# Mutating a minibinder against a ComEC/Rec2 competence protein

The binder covers an exposed strand of a Lactobacillaceae ComEC/Rec2 family competence protein, along with a neighboring hydrophobic patch and the loops around it.

Target sequence: MKVVHPFTPGLGGNEDSMVLTGQYGGLQFMFTGDLGQDGEKKIIAHYPQLRTDVLKLGHHGSKTSSAPEFIQALQPKVGIISAGRHNRYGHPNQETLATLEQQHVPYFNTQTNGMIRYRFRAHHPGYWETVMKEDAT

Starting 66-residue minibinder: QDLNDPNLEVIIEFMKAKPEDLEKVKGFEVLESRNGISVYPPEEKDGIEIIIIFDDNTKILITIRR

Folding the sequences together gives this model.
């Protein structure tokens, strides 16, 4: 697992949120936290060739994250949203879902799919599994 | 662990962190967490477990087992 962001140690706040990447079961994974859209744009400017297969979306699918340019540059095959079922902020936001749908990125959401698993063994394709046994949207 | 060993299964799970998970972060992973990601040291009971807790309270559990 490798650190993509921050590029240098920061003072805290959402703009210093870590972004991690790693390869698992033949897929490239990218995991984000509370990093906002400005930080996302800096990542793709710093790494213009950066791609991922699986993107864990930031900030529970908040509209303050998941810049359309970030999603477009990474070209993820699937998104992962971790959000509470009846959260106060309406996460995931419709703006975030619209970005994914406009760019034809299927996604899992813990609200509807429950726990989301990816399972693999060496030299075998991995597969997705959910507690609710629903496909990605 | 040897991820090239086909007898090992790797499981990556995405979920919401529970309050007890956040207690572990404060006691163990706080040194690495600055509005970012908290990583627990691996445990080697029935294999290896790696817990990553993001500042948006997403828990990622990576299990490597036979």
């Amino acid at each position: 697992m490798k650190v993509v962001h921050p590029f240098t140690p920061g003072l805290g706040g959402n703009e210093d949120s870590m972004v991690l990447t790693g390869q698992y079961g033949g897929l490239q994974f990218m995991f984000t936290g509370d990093l906002g859209q400005d930080g996302e744009k800096k990542i793709i400017a710093h790494y213009p060739q950066l791609r991922t297969d699986v993107l864990k979306l930031g900030h529970h699918g908040s509209k303050t994250s998941s810049a359309p340019e970030f999603i477009q540059a990474l070209q993820p095959k699937v998104g992962i949203i971790s959000a509470g079922r009846h959260n106060r902020y309406g996460h995931p936001n419709q703006e975030t879902l619209a970005t994914l749908e406009q760019q034809h990125v299927p996604y899992f959401n813990t609200q509807t799919n429950g726990m989301i698993r990816y399972r693999f063994r060496a030299h075998h394709p991995g597969y997705w599994e959910t507690v609710m046994k629903e496909d990605a949207t | 662990q040897d991820l090239n060993d086909p007898n090992l299964e790797v499981i990556i799970e995405f979920m919401k962190a529970k309050p007890e998970d956040l207690e572990k972060v404060k006691g163990f992973e706080v040194l690495e967490s600055r509005n970012g990601i908290s990583v627990y040291p691996p445990e080697e009971k029935d294999g290896i477990e790696i817990i990553i807790i993001f500042d948006d309270n997403t828990k990622i559990l990576i299990t490597i087992r036979r």

All structures and binding effects here come from computation, and none has been checked by experiment. Each mutant is compared with the parent sequence, meaning the best design up to that point.

## 1. I12T

Binder I12 lies in the first strand, touching target Y24 and F29 and making backbone hydrogen bonds with target Y118. With threonine there, the modelled interface deteriorates sharply, and no reliable binding arrangement emerges. Threonine keeps the β-branching that suits a strand, so the likely problem is a polar hydroxyl against the aromatic patch.

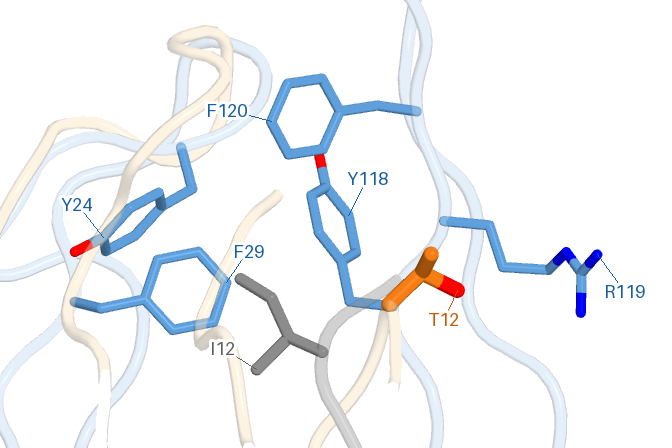
Binder I12T overlaid on the parent pose near target Y24, F29 and Y118, with the old side chain gray, the new one orange and target residues blue. In every panel, a dashed line is a polar contact in that particular model; the text goes by what most predictions agree on, which may be fewer bonds.

## 2. N7D + I12E

Binder N7 hydrogen-bonds through its backbone to target R121, while I12 sits against target Y24 and F29. The pair is computed to be strongly unfavorable. The binder cannot be placed with confidence. Burying a carboxylate at position 12 is the probable cost, although N7D may contribute.

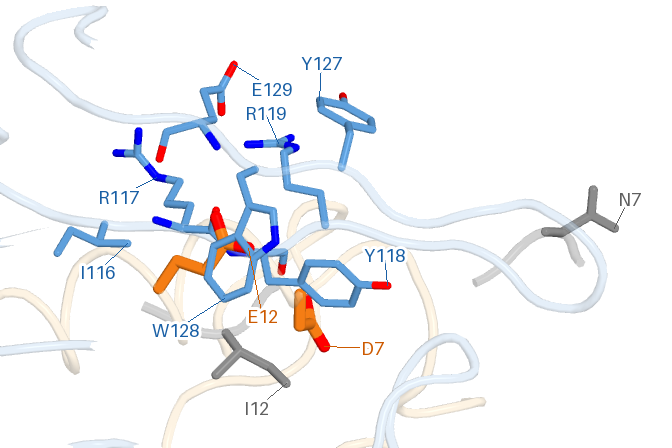
Binder N7D + I12E overlaid on the parent pose, with target R117, Y118, R119 and W128.

## 3. F54G + D55L

Binder F54 rests against target F31 and T32, and D55 hydrogen-bonds to target S17 and the backbone of target D34. Predicted affinity is essentially unchanged, so the parent stays. G54 makes no consistent contact, and L55 only grazes target D34. Removing the repulsion between the two aspartates might offset the losses, or this edge may simply contribute little.

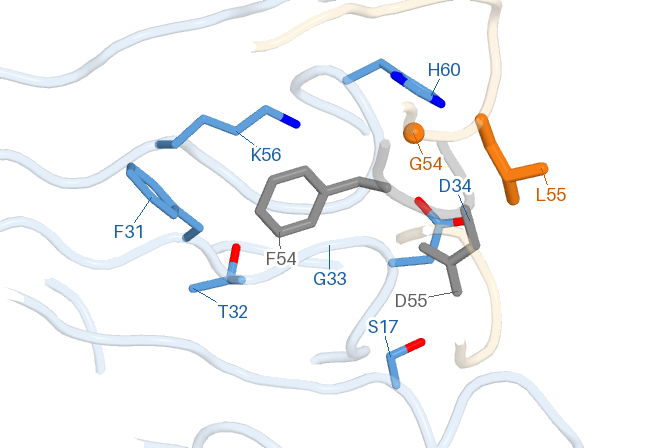
Binder F54G + D55L beside target S17, F31, T32 and D34.

## 4. I12V

This mutation trims one carbon from binder I12, the contact for target Y24 and F29. It is expected to enhance affinity and becomes the parent sequence. V12 keeps those contacts and the backbone pairing, and now nestles against target Y118 too. Binder Q1 and L3 also gain contacts, L3 with target G25 and F120. Valine has nearly threonine's shape without the hydroxyl, which suggests this site prefers a compact, nonpolar side chain.

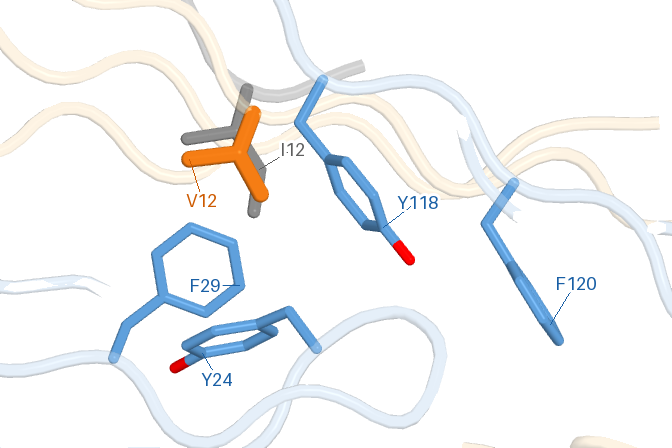
Binder I12V among target Y24, F29, Y118 and F120.

## 5. E9L + V12P + S33Q

Binder E9 forms salt bridges with target R119 and R121, V12 pairs with target Y118, and S33 has no regular partner. The combination is expected to reduce affinity drastically, with no dependable complex in the model. Proline lacks the amide hydrogen needed for strand pairing, and leucine cannot form salt bridges. Either could be responsible.

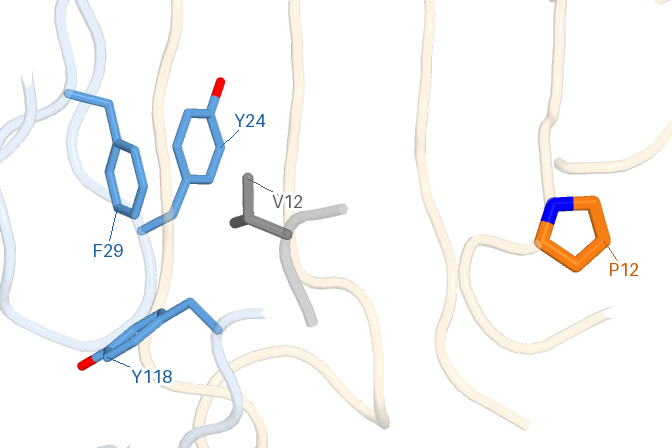
Binder V12P overlaid on the parent pose near target Y24, F29 and Y118.

## 6. I11P + R34L

Binder I11 lies against target R117 and R119, whereas R34 makes no lasting contact. This mutant is computed to be highly unfavorable, and its position on the target is unresolved. Proline probably distorts the pairing strand, though the effect of R34L is not separated out.

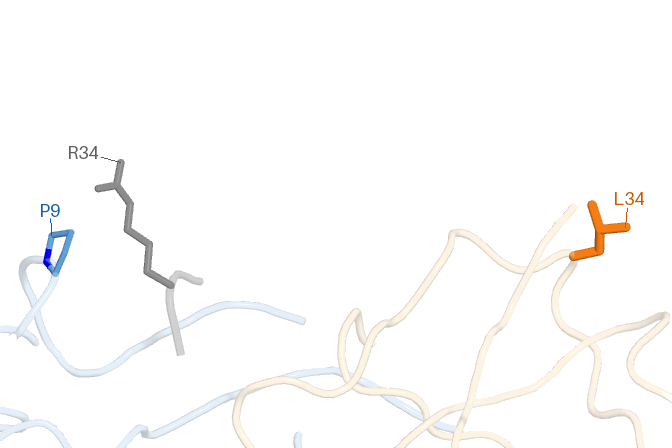
Binder R34L overlaid on the parent pose near target P9.

## 7. S33K + N57G

Neither binder S33 nor N57 consistently touches the target. The computed effect is about neutral, and the parent is retained. The replacements stay out of contact as well, which presumably explains the tolerance.

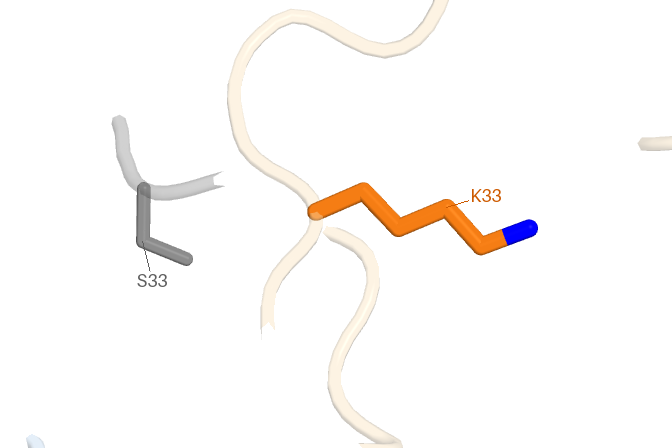
Binder S33K, with the old binder overlaid on the new pose and no target residue close enough to draw.

## 8. K16R + P42R + I51T

Binder K16 touches target A83, while P42 and I51 lack steady partners. The modelled interface improves, and all three mutations carry forward. R16 hydrogen-bonds to the side chain and backbone of target S82 and reaches target T110. Elsewhere, binder L8 meets target F120 and pairs with the backbone of target A122. Arginine's extra reach and hydrogen-bond donors offer a plausible explanation, but R42 and T51, still without contacts, could help through the fold.

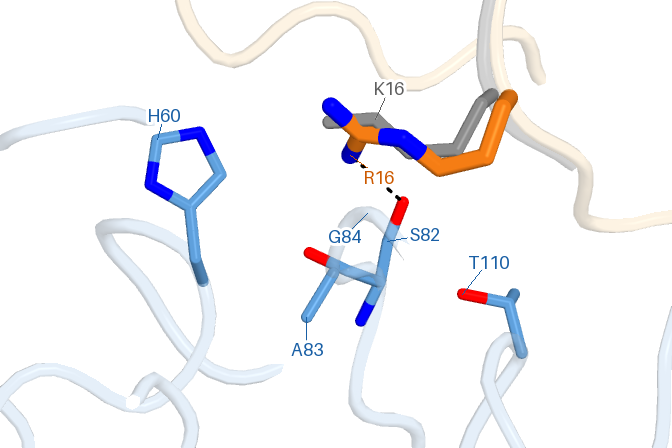
Binder K16R beside target S82, A83 and T110.

## 9. I50L + I62T

Binder I50 brushes target M1 and Y24, and I62 sits against target Y24 and F31. A large drop in predicted affinity follows. L50 loses touch, T62 keeps only a faint contact with target Y24, and binder Q1 lets go of target Q23 through G25. A smaller, polar residue probably covers the aromatic patch poorly, although both mutations may matter.

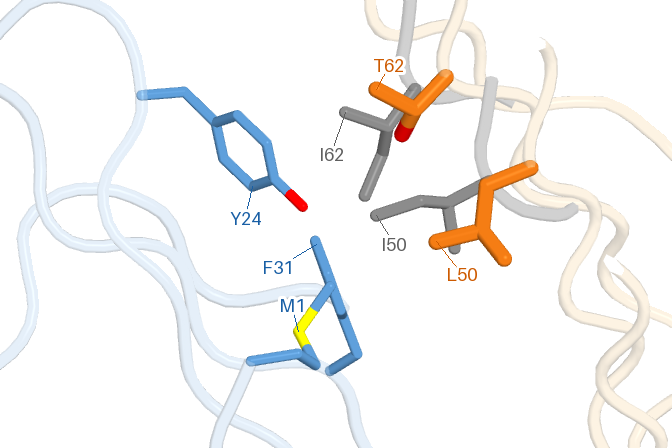
Binder I50L + I62T near target M1, Y24 and F31.

## 10. F14M + D55R

Binder F14 fills a pocket lined by target F29, F31, K56, I80, I116 and W128, and D55 sits near the like-charged target D34. The modelled interface is about as good as before, so the parent stands. M14 retains target I80 and W128 and the backbone pairing with I116, while R55 has no steady contact. Methionine may be an adequate hydrophobic substitute, or relief of the charge repulsion may mask a loss.

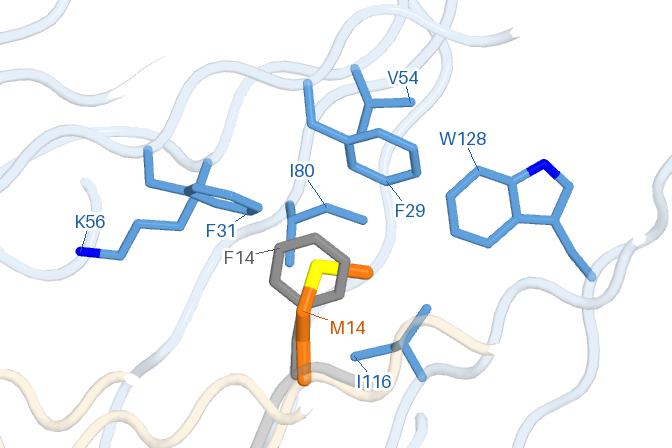
Binder F14M among target F29, F31, I80, I116 and W128.

## 11. I62F

Here an aromatic ring replaces binder I62, which touches target Y24 and F31. The mutation is computed to be strongly unfavorable. F62 keeps both partners and adds target M1, yet binder Q1 again loses its hold on target Q23 through G25. The ring may be too bulky for the surrounding packing, though the contacts alone do not explain so large an effect.

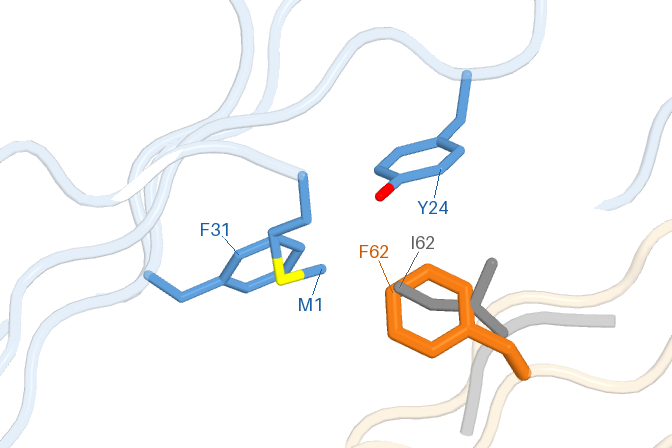
Binder I62F against target M1, Y24 and F31.

## 12. R34E

This reverses the charge of binder R34, which in the current parent skims target P9. No appreciable change in affinity is expected, and R34 stays. E34 makes only a glancing contact with target M18, so charge seems to matter little at this peripheral position.

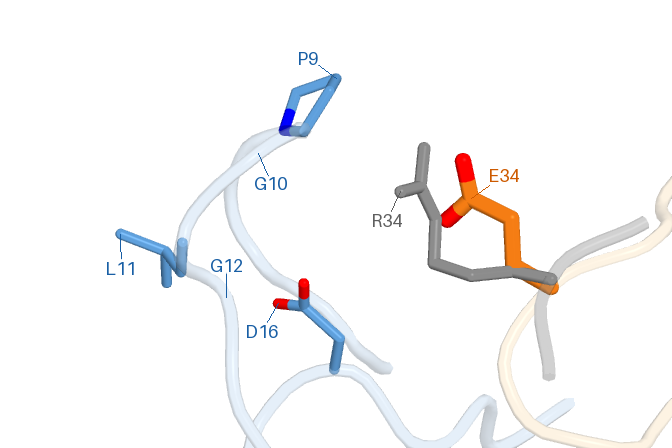
Binder R34E near target P9, G10, L11 and D16.

## 13. E32L + P41R

Binder E32 lies against target M18, and P41 has no consistent contact. The modelled interface improves greatly, making this the new parent sequence. L32 touches both target M18 and L20, and binder N35 also gains a contact with M18. Replacing a carboxylate with leucine on a hydrophobic surface is the likeliest reason. R41 remains out of contact, but removing proline from a strand could also help.

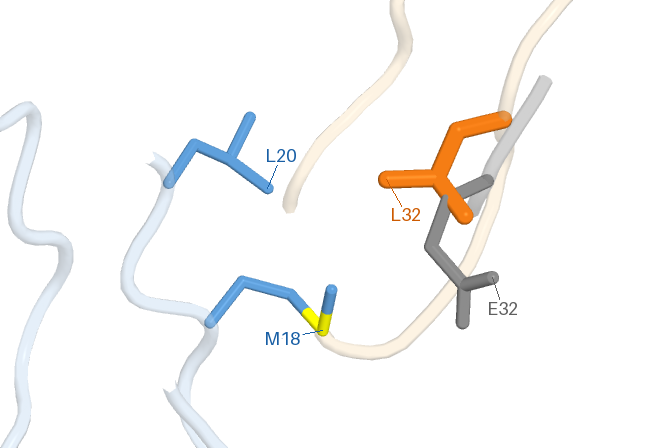
Binder E32L beside target M18 and L20.

## 14. F54S + I62L

Binder F54 covers target F31, T32 and G33, while I62 meets target Y24 and F31. Predicted affinity holds roughly level, and neither mutation is kept. S54 makes only light contacts with target T32 and G33, and L62 preserves both aromatic partners. Taken with mutants 9 and 11, this suggests position 62 suits a medium-sized aliphatic residue.

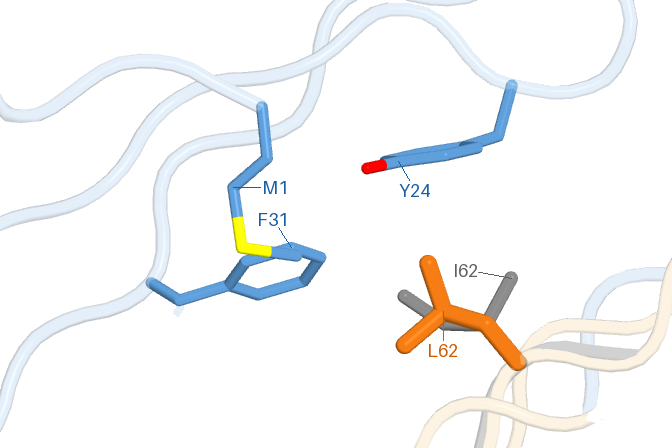
Binder I62L near target M1, Y24 and F31.

## 15. L3Y + V12K + F14V

Binder L3 touches target G25, G26 and F120, V12 sits among target Y24, F29 and Y118, and F14 occupies the pocket by target I80 and W128. Together these mutations are expected to reduce affinity severely. No credible docked arrangement remains. Lysine brings charge into the aromatic patch and valine probably underfills the pocket, but their shares, and that of L3Y, are unknown.

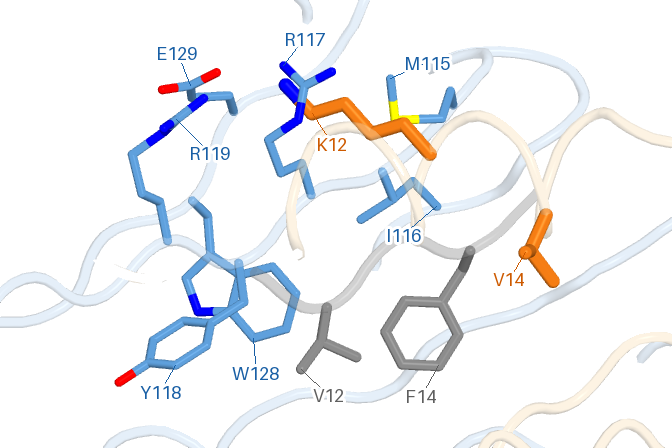
Binder V12K + F14V overlaid on the parent pose, with target I116, Y118 and W128.

## 16. F14P + L32F + I64D

Binder F14 pairs with target I116 and fills the adjacent pocket, L32 contacts target M18 and L20, and I64 touches target Y24. The modelled interface deteriorates badly. The binder shifts, leaving P14 against target G84 and T110, F32 against M18 alone, and D64 without a partner. Proline likely breaks the strand pairing, though all three mutations give up hydrophobic contacts.

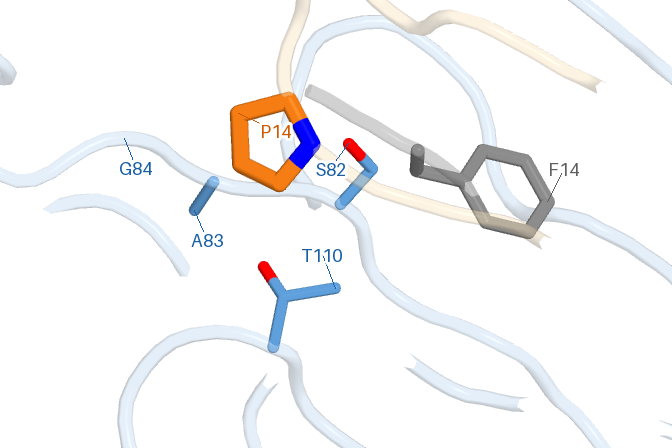
Binder F14P near target S82, A83, G84 and T110, with the old binder overlaid on the new pose.

## What the predictions favor

The best design is mutant 13, which carries I12V + K16R + E32L + P41R + P42R + I51T. Its interface is modelled with confidence and is computed to be far more favorable than the starting one.

Final sequence: QDLNDPNLEVIVEFMRAKPEDLEKVKGFEVLLSRNGISVYRREEKDGIEITIIFDDNTKILITIRR

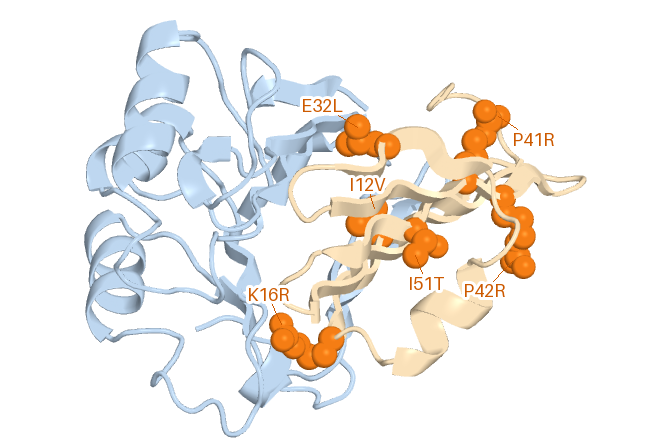
The whole final complex, with the target pale blue, the binder pale orange and side chains that differ from the start as orange spheres.

The predictions favor an unbroken binder strand, with positions 10, 12 and 14 pairing with target F120, Y118 and I116. Position 12 wants a compact hydrophobe, valine being the best tried. Position 14 appears to need a large one, phenylalanine or possibly methionine. On the strand's other face, binder E9 and E13 complement target R117, R119 and R121.

Around that core, the models favor isoleucine or leucine at binder position 62 against target Y24 and F31. Leucine at 32 suits target M18 and L20, and arginine at 16 suits target S82, although both arrive alongside other mutations. Binder positions 33, 34, 54, 55 and 57 look comparatively permissive.

The choices predicted to be risky are proline in the pairing strand, a polar or charged side chain at position 12, and an aromatic ring, or probably a small polar residue, at position 62.